# Nanobody mutations against the archaeal UPF0235 protein HA254_00105

Target sequence, possibly a single domain of the protein: MVIDSQNAELDLEIIANSREFGIAGFNPWTNALRVKVKAKPLKGEANREILNGLAEIFGRKTEIIRGEKNRKKRILVKGISWPELKKLIQAIQKT

Starting nanobody sequence: QVQLVESGGGLVQPGRSLRLSCAASGYILSKYYNAWYRQAPGKQRELVASIAVGDLTNYADSVKGRFTISRDNGKNTVYLQMNSLKPEDTAVYYCNVGGDRYWGQGTQVTVSS

Backbone model:
């Protein structure tokens, strides 16, 4: 979960072939964020869409650290602690 | 093409107020992280205030209680209300959208007697 005080790891479940990029939900039991993408999940386009889109929403740089070719991925979100990232995710879901 | 236009800076006396504006085109601000940063001469750029998707706000400790970030979605504009200004607030203030993605050119705020 937390790798240090400045970065957070976040599990993702990717929903491919969506009409638009966006956050589709969050499972508080597994701490996985559901993310819809327009591209197929096994192409580099999907990974680029995920990383760029989430970085713009969180305001933080992101990178894939596990599951590059898998619909279940883990990313690093830089410059934020896990408690703060979870709070941010909860605020996003209320919209 | 995304454009961010800051305005509202100027020279003011300590204790006074200013309101900065950042109008965006080509990007819907409410869908992304928005922030104000500042950079004083010889210092690193620092986060002043941010407003996230879902309206979660954060402030640097040095401005809490004095500055307020807000967003008008109808005008696609983010604001920074700066009250009780101090000489230490002197800096170029930058509008930021999407983290590293988009930056304005900056507006100067100078607080001096």
């Amino acid at each position: 979960m937390v790798i240090d005080s400045q970065n957070a790891e976040l599990d993702l479940e990717i929903i491919a072939n969506s009409r638009e990029f966006g956050i589709a939900g969050f499972n508080p039991w597994t701490n996985a964020l559901r993310v819809k993408v327009k591209a197929k999940p096994l192409k580099g386009e999907a990974n680029r869409e995920i990383l760029n889109g989430l970085a713009e929403i969180f305001g933080r740089k992101t990178e894939i650290i596990r599951g590059e070719k898998n619909r279940k991925k883990r990313i690093l979100v830089k410059g934020i602690s896990w408690p703060e990232l979870k709070k941010l995710i909860q605020a996003i879901q209320k919209t | 093409q995304v454009q961010l236009v800051e305005s509202g800076g100027g020279l003011v006396q300590p204790g006074r107020s200013l309101r900065l504006s950042c109008a965006a085109s080509g990007y819907i601000l409410s869908k992304y992280y928005n922030a104000w940063y500042r950079q004083a001469p010889g210092k690193q750029r620092e986060l002043v205030a941010s407003i996230a998707v879902g309206d979660l706000t954060n402030y640097a400790d040095s401005v809490k209680g004095r500055f307020t970030i807000s967003r008008d979605n109808g005008k696609n504009t983010v604001y920074l209300q700066m009250n009780s200004l101090k000489p230490e607030d002197t800096a170029v203030y930058y509008c930021n959208v999407g983290g590293d993605r988009y930056w304005g050119q900056g507006t100067q705020v100078t607080v001096s007697s």

The site spanned helical residues of the target, notably Glu56, Phe58, Lys87, Leu88, Ala91 and Ile92, and the loop residues Gly59 and Lys61. Target Glu56 engaged the binder's Tyr27, Tyr32 and Tyr33 in CDR1 and Arg101 in CDR3. Binder Asp100 formed a salt bridge with target Lys61, while Val53 and Leu56 of CDR2 rested on the target's Lys87 to Ile92 stretch.

All structures and binding outcomes here were computed, and none was measured. Each round was compared with the baseline, the best design up to that point. Numbering is sequential along each chain and follows no antibody scheme.

## Round 1: Asn58Tyr

As a result of Asn58Tyr, predicted affinity fell sharply. The binder's Asn58, in CDR2, had made no lasting contact with the target, and the tyrosine variant could not be placed reliably. The contacts did not explain the loss, and the starting design remained the baseline.

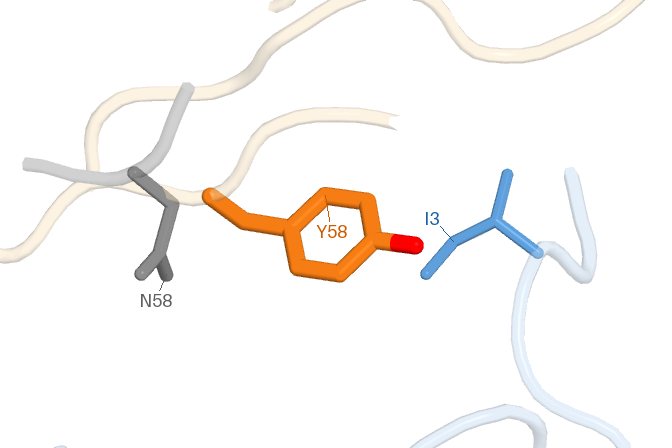
Asn58Tyr near target Ile3, with the old side chain in gray, the new one in orange and the target in blue. Only one of the repeated predictions is pictured each time, with dashes for its possible hydrogen bonds; the text goes by what most predictions agree on, which may be fewer bonds.

## Round 2: Arg101Lys

With Arg101Lys included, the binder was predicted to outbind the baseline. In CDR3, lysine lay against target Glu56 and formed a salt bridge with it, just as arginine had. Its smaller charged group may have fitted this busy spot more easily, though the contacts showed no difference. Lys101 was carried forward.

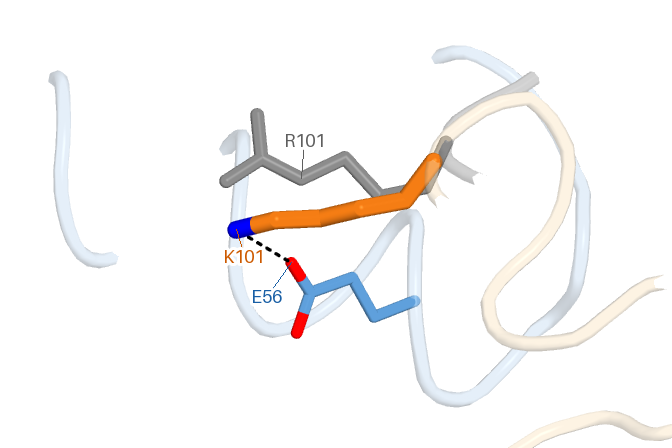
Arg101Lys beside target Glu56.

## Round 3: Asn58Tyr

In comparison to the baseline, which now held Lys101, the binder carrying Asn58Tyr showed a large loss of predicted affinity. Neither asparagine nor tyrosine kept a steady hold on the target. The ring thus brought no visible benefit, though why it cost so much was unclear, and it was dropped.

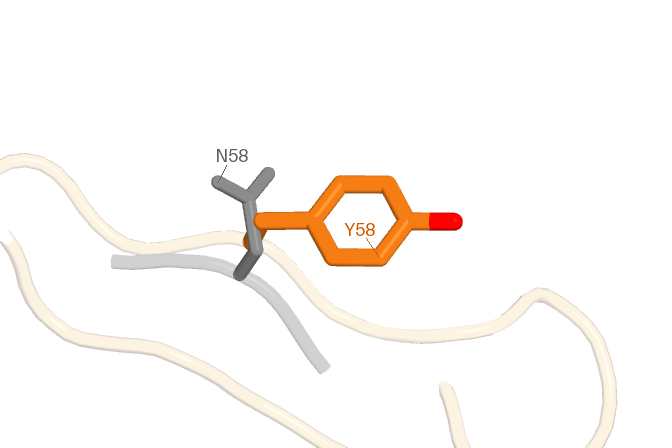
Asn58Tyr, with no target residue near enough to be drawn.

## Round 4: Val53Leu and Lys101Phe

With Val53Leu and Lys101Phe, the modelled association seemed to deteriorate severely, leaving no dependable binding position. Binder Val53 had sat against target Ile92, where a longer leucine might crowd the fit. Phenylalanine at 101 could not replace lysine's salt bridge to target Glu56. Either change could have been responsible, and neither was kept.

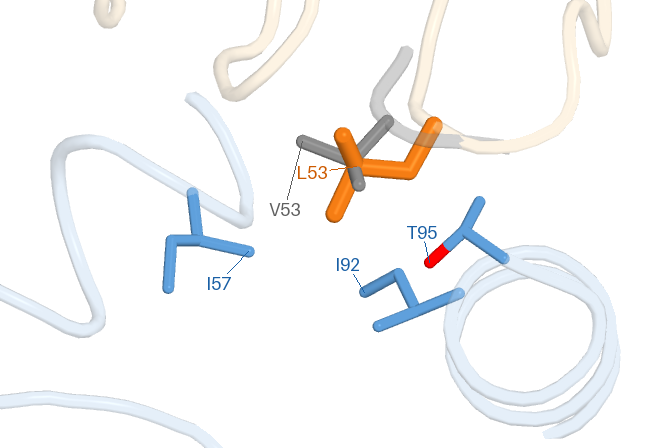
Val53Leu overlaid on the earlier design's pose, with target Ile57, Ile92 and Thr95.

## Round 5: Gly54Glu

All told, the Gly54Glu variant was predicted to bind far more weakly. Gly54 in CDR2 had only grazed target Ala91, Ile92 and Thr95, and the variant had no trustworthy placement. Glutamate probably brought too much bulk, along with a charge, to a close and largely nonpolar surface. Glycine stayed.

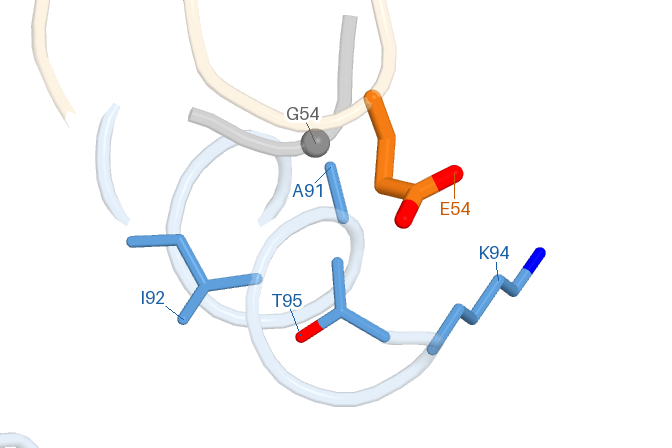
Gly54Glu with target Ala91, Ile92, Lys94 and Thr95.

## Round 6: Tyr33Asp

Tyr33Asp was predicted to be highly detrimental to binding. Tyr33 in CDR1 had lain across target Phe58 and Gly59 while its backbone hydrogen-bonded to the backbone of target Glu56. The aspartate variant could not be positioned with confidence. Although aspartate retains the backbone groups for that bond, it lacks the ring that probably steadied this segment, so Tyr33 was retained.

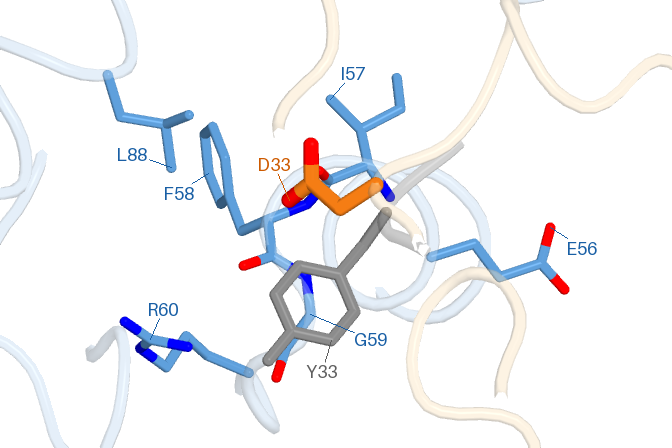
Tyr33Asp overlaid on the earlier design's pose, with target Glu56 through Arg60 and Leu88.

## Round 7: Ala52Phe

As a result of Ala52Phe, predicted affinity increased. Alanine at this CDR2 position had scarcely reached target Leu88, whereas phenylalanine settled against it. Binder Leu56 lost its own contact with Leu88, but the ring presumably covered that hydrophobic side chain well enough to outweigh the loss. Phe52 joined Lys101 in the baseline.

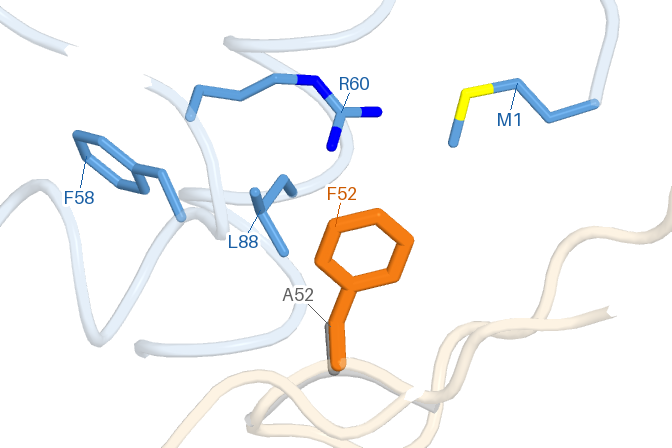
Ala52Phe with target Met1, Phe58, Arg60 and Leu88.

## Round 8: Gly54Pro and Gly99Ala

With Gly54Pro and Gly99Ala included, the binder was predicted to fall far short of the baseline, and its placement became uncertain. Binder Gly54 had skimmed target Ala91 and Thr95, and Gly99 in CDR3 had skimmed target Gly59. Both mutations add bulk and restrict the backbone, which may have disturbed the loops. Their effects could not be separated, and both were discarded.

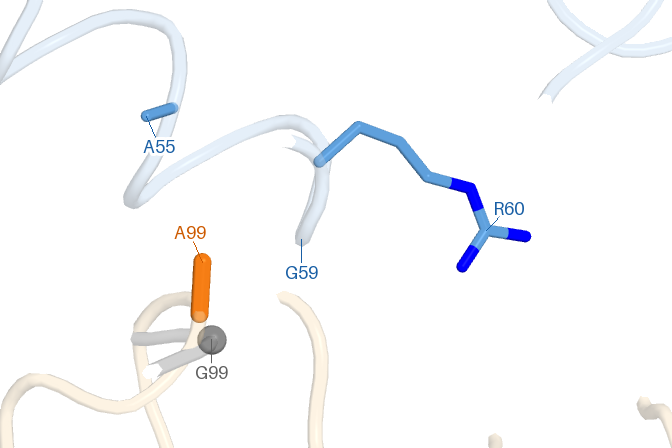
Gly99Ala with target Ala55, Gly59 and Arg60.

## Round 9: Tyr27Arg and Asn58Tyr

In comparison to the baseline, the binder carrying Tyr27Arg and Asn58Tyr showed a gain in predicted affinity. In CDR1, Arg27 gave up tyrosine's hydrogen bond to target Glu56 and only brushed that residue, though its positive charge may have suited the nearby acid. Tyr58 now leaned on target Met1 and Glu84 and hydrogen-bonded to Glu84, while binder Leu56 regained target Leu88.

Asn58Tyr had fared badly on its own in earlier baselines, so its new contacts may have depended on Phe52, Arg27 or both. Neither mutation could take sole credit, and both were carried forward.

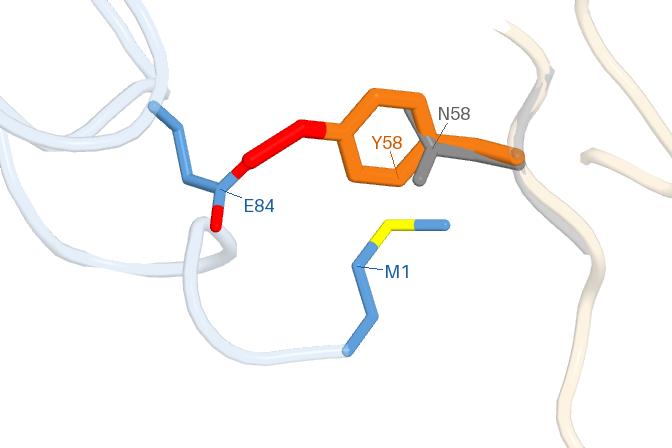
Asn58Tyr with target Met1 and Glu84.

## Round 10: Tyr33Gly

With Tyr33Gly, the modelled association seemed to deteriorate drastically, and no reliable pose emerged. Glycine removed the side chain that had covered target Phe58 and Gly59. Since both a charged replacement and a neutral one had now fared badly, loss of the aromatic ring was the likelier common cause. The baseline kept Tyr33.

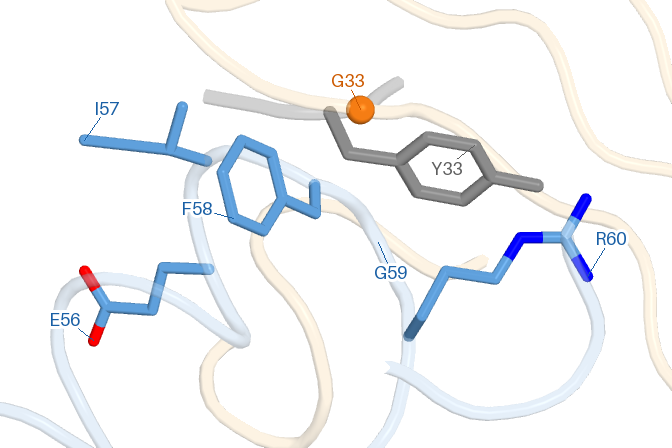
Tyr33Gly with target Glu56 through Arg60.

## Round 11: Tyr32Met and Gly54Ala

All told, the variant with Tyr32Met and Gly54Ala was predicted to bind about as well as the baseline. Met32 in CDR1 rested on target Glu56 as tyrosine had, and Ala54 made fuller contact than glycine with target Ala91 and Ile92. Elsewhere, binder Asp100 drew against target Lys61, while binder Tyr58 lost touch with target Met1. Gains and losses may have cancelled, and the pair was not adopted.

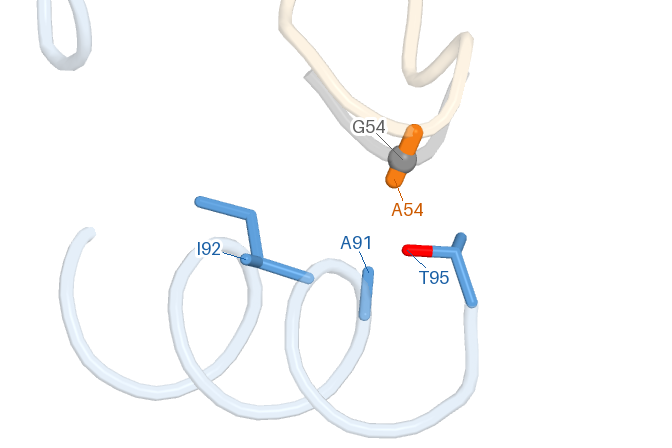
Gly54Ala with target Ala91, Ile92 and Thr95.

## Round 12: Tyr58Phe

Tyr58Phe was predicted to be strongly detrimental, with the binder no longer dependably placed. The mutation removed only the hydroxyl from a ring that had contacted target Met1 and Glu84. This suggested that a ring here was useful only when it could also hydrogen-bond to Glu84, consistent with the poor results in rounds 1 and 3, where that bond was not seen. Tyr58 stayed.

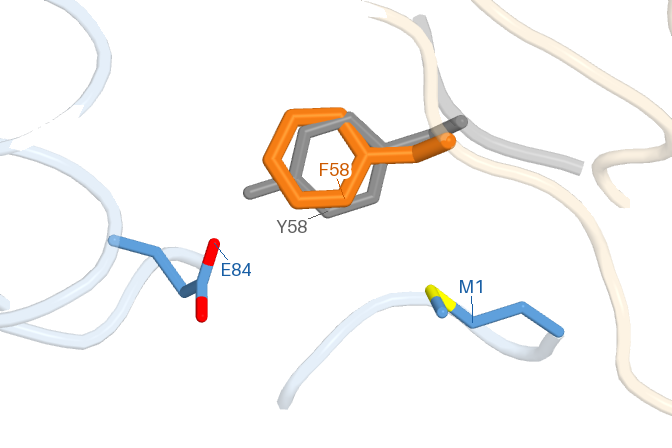
Tyr58Phe with target Met1 and Glu84.

## Round 13: Lys31Thr

As a result of Lys31Thr, predicted affinity dropped steeply. Lys31 in CDR1 had made only glancing contact with target Ile57, yet the threonine variant had no convincing pose. So light a contact did not account for the result. Lysine may have contributed through its charge or the shape of the loop, and it was retained.

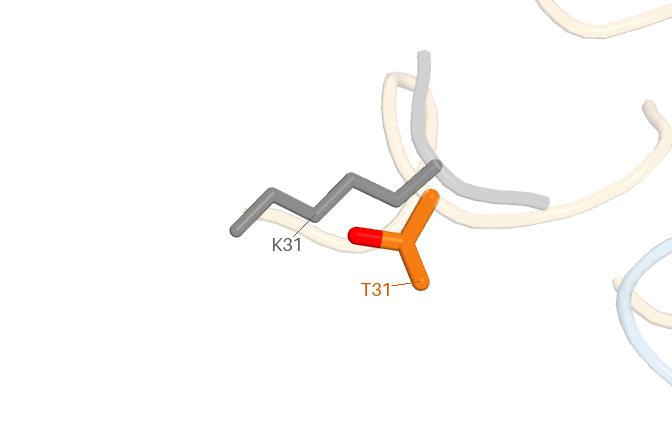
Lys31Thr overlaid on the earlier design's pose, with no target residue near enough to be drawn.

## Round 14: Lys31Thr and Gly54Ala

With Lys31Thr and Gly54Ala included, the binder was expected to underperform the baseline by a wide margin. The original residues had lightly touched the target, Lys31 at Ile57 and Gly54 at Ala91, Ile92 and Thr95, and the variant could not be located reliably. Lys31Thr alone had been enough for such a loss, and alanine did not rescue it. Neither was kept.

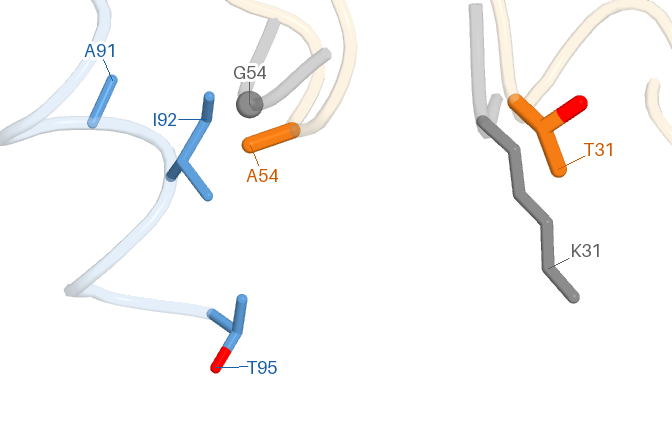
Gly54Ala and Lys31Thr, with target Ala91, Ile92 and Thr95.

## Round 15: Gly54Ala

In comparison to the baseline, the binder carrying only Gly54Ala showed a loss of predicted affinity. Alanine pressed against target Ala91, but glycine's light touches on target Ile92 and Thr95 were gone. Even a methyl group may have been awkward for this close approach or for the CDR2 backbone, so glycine stayed. The neutral result in round 11 hinted that Met32 had offset this cost, although Tyr32Met was never tested alone.

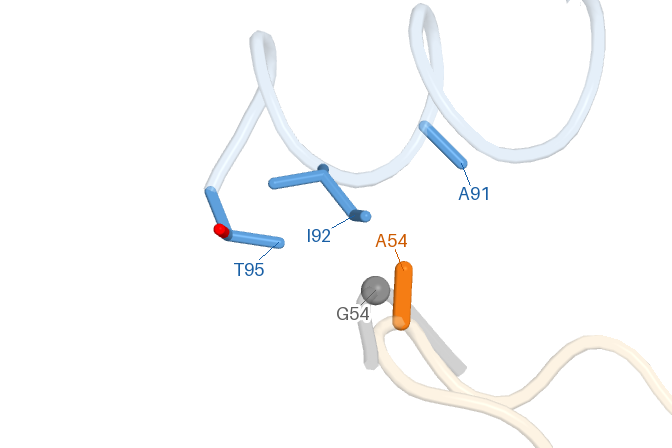
Gly54Ala beside target Ala91, Ile92 and Thr95.

## Round 16: Leu56Tyr

With Leu56Tyr, the modelled association seemed to deteriorate. The binder's Leu56 in CDR2 had nestled among target Lys87, Leu88 and Ala91, whereas tyrosine merely grazed Ala91. Binder Tyr58 also lost its hydrogen bond to target Glu84. The longer, flat side chain probably fitted this helical surface poorly and shifted its neighbour, so leucine was retained.

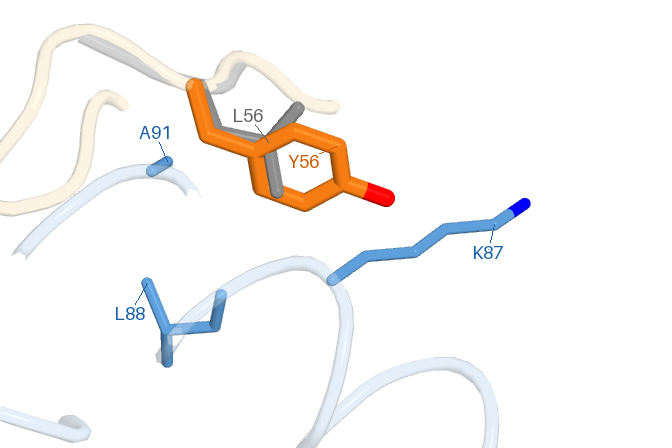
Leu56Tyr with target Lys87, Leu88 and Ala91.

## Round 17: Gly98Arg

All told, the Gly98Arg variant was predicted to bind much more weakly. Gly98 in CDR3 had passed close to target Ala55 and Glu56, and with arginine the binder found no credible position. A positive charge might seem to suit Glu56, but there was probably no room for so large a side chain. The baseline was unchanged.

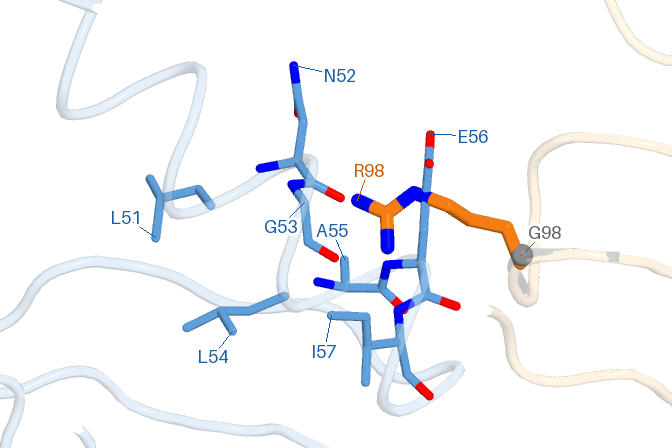
Gly98Arg overlaid on the earlier design's pose, with target Leu51 through Ile57.

## The best design and what the target favors

The best design came from round 9 and carried Tyr27Arg, Ala52Phe, Asn58Tyr and Arg101Lys. It was predicted to bind far better than the starting nanobody, with a confidently modelled interface.

Final sequence: QVQLVESGGGLVQPGRSLRLSCAASGRILSKYYNAWYRQAPGKQRELVASIFVGDLTYYADSVKGRFTISRDNGKNTVYLQMNSLKPEDTAVYYCNVGGDKYWGQGTQVTVSS

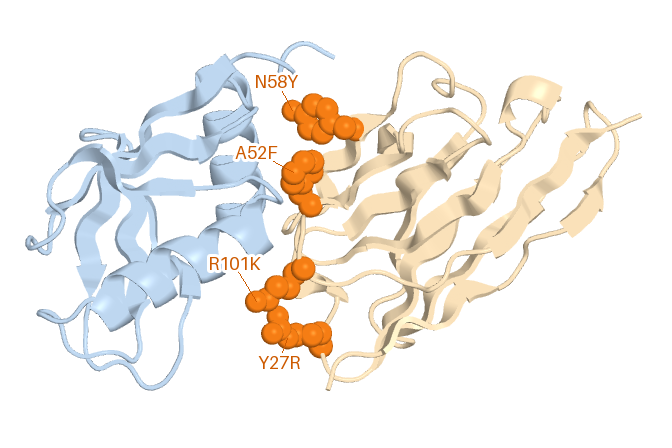
The final complex, with the target in pale blue, the binder in pale orange and the side chains that differ from the start as orange spheres.

Around target Glu56, the predictions favored lysine over arginine at binder position 101, Tyr32 alongside, and an aromatic Tyr33 covering target Phe58 and Gly59 beside its backbone hydrogen bond. Binder Asp100 kept its salt bridge to target Lys61 but was never varied.

On the hydrophobic part of the site, they favored a well-fitted nonpolar CDR2: Phe52 on target Leu88, Val53 against target Ile57 and Ile92, and Leu56 among target Lys87, Leu88 and Ala91. Binder Tyr58 extended the interface to target Glu84 and to Met1, which the framework's Leu47 also contacted. That tyrosine appeared to need its hydroxyl and was favored only in the company of Phe52 and Arg27.

The predictions argued against stripping the ring from binder position 33, putting tyrosine at 56 or phenylalanine at 58, and exchanging Lys31 for threonine. They also favored leaving glycine at binder positions 54 and 98, where light contact with the target did not mean there was space to fill.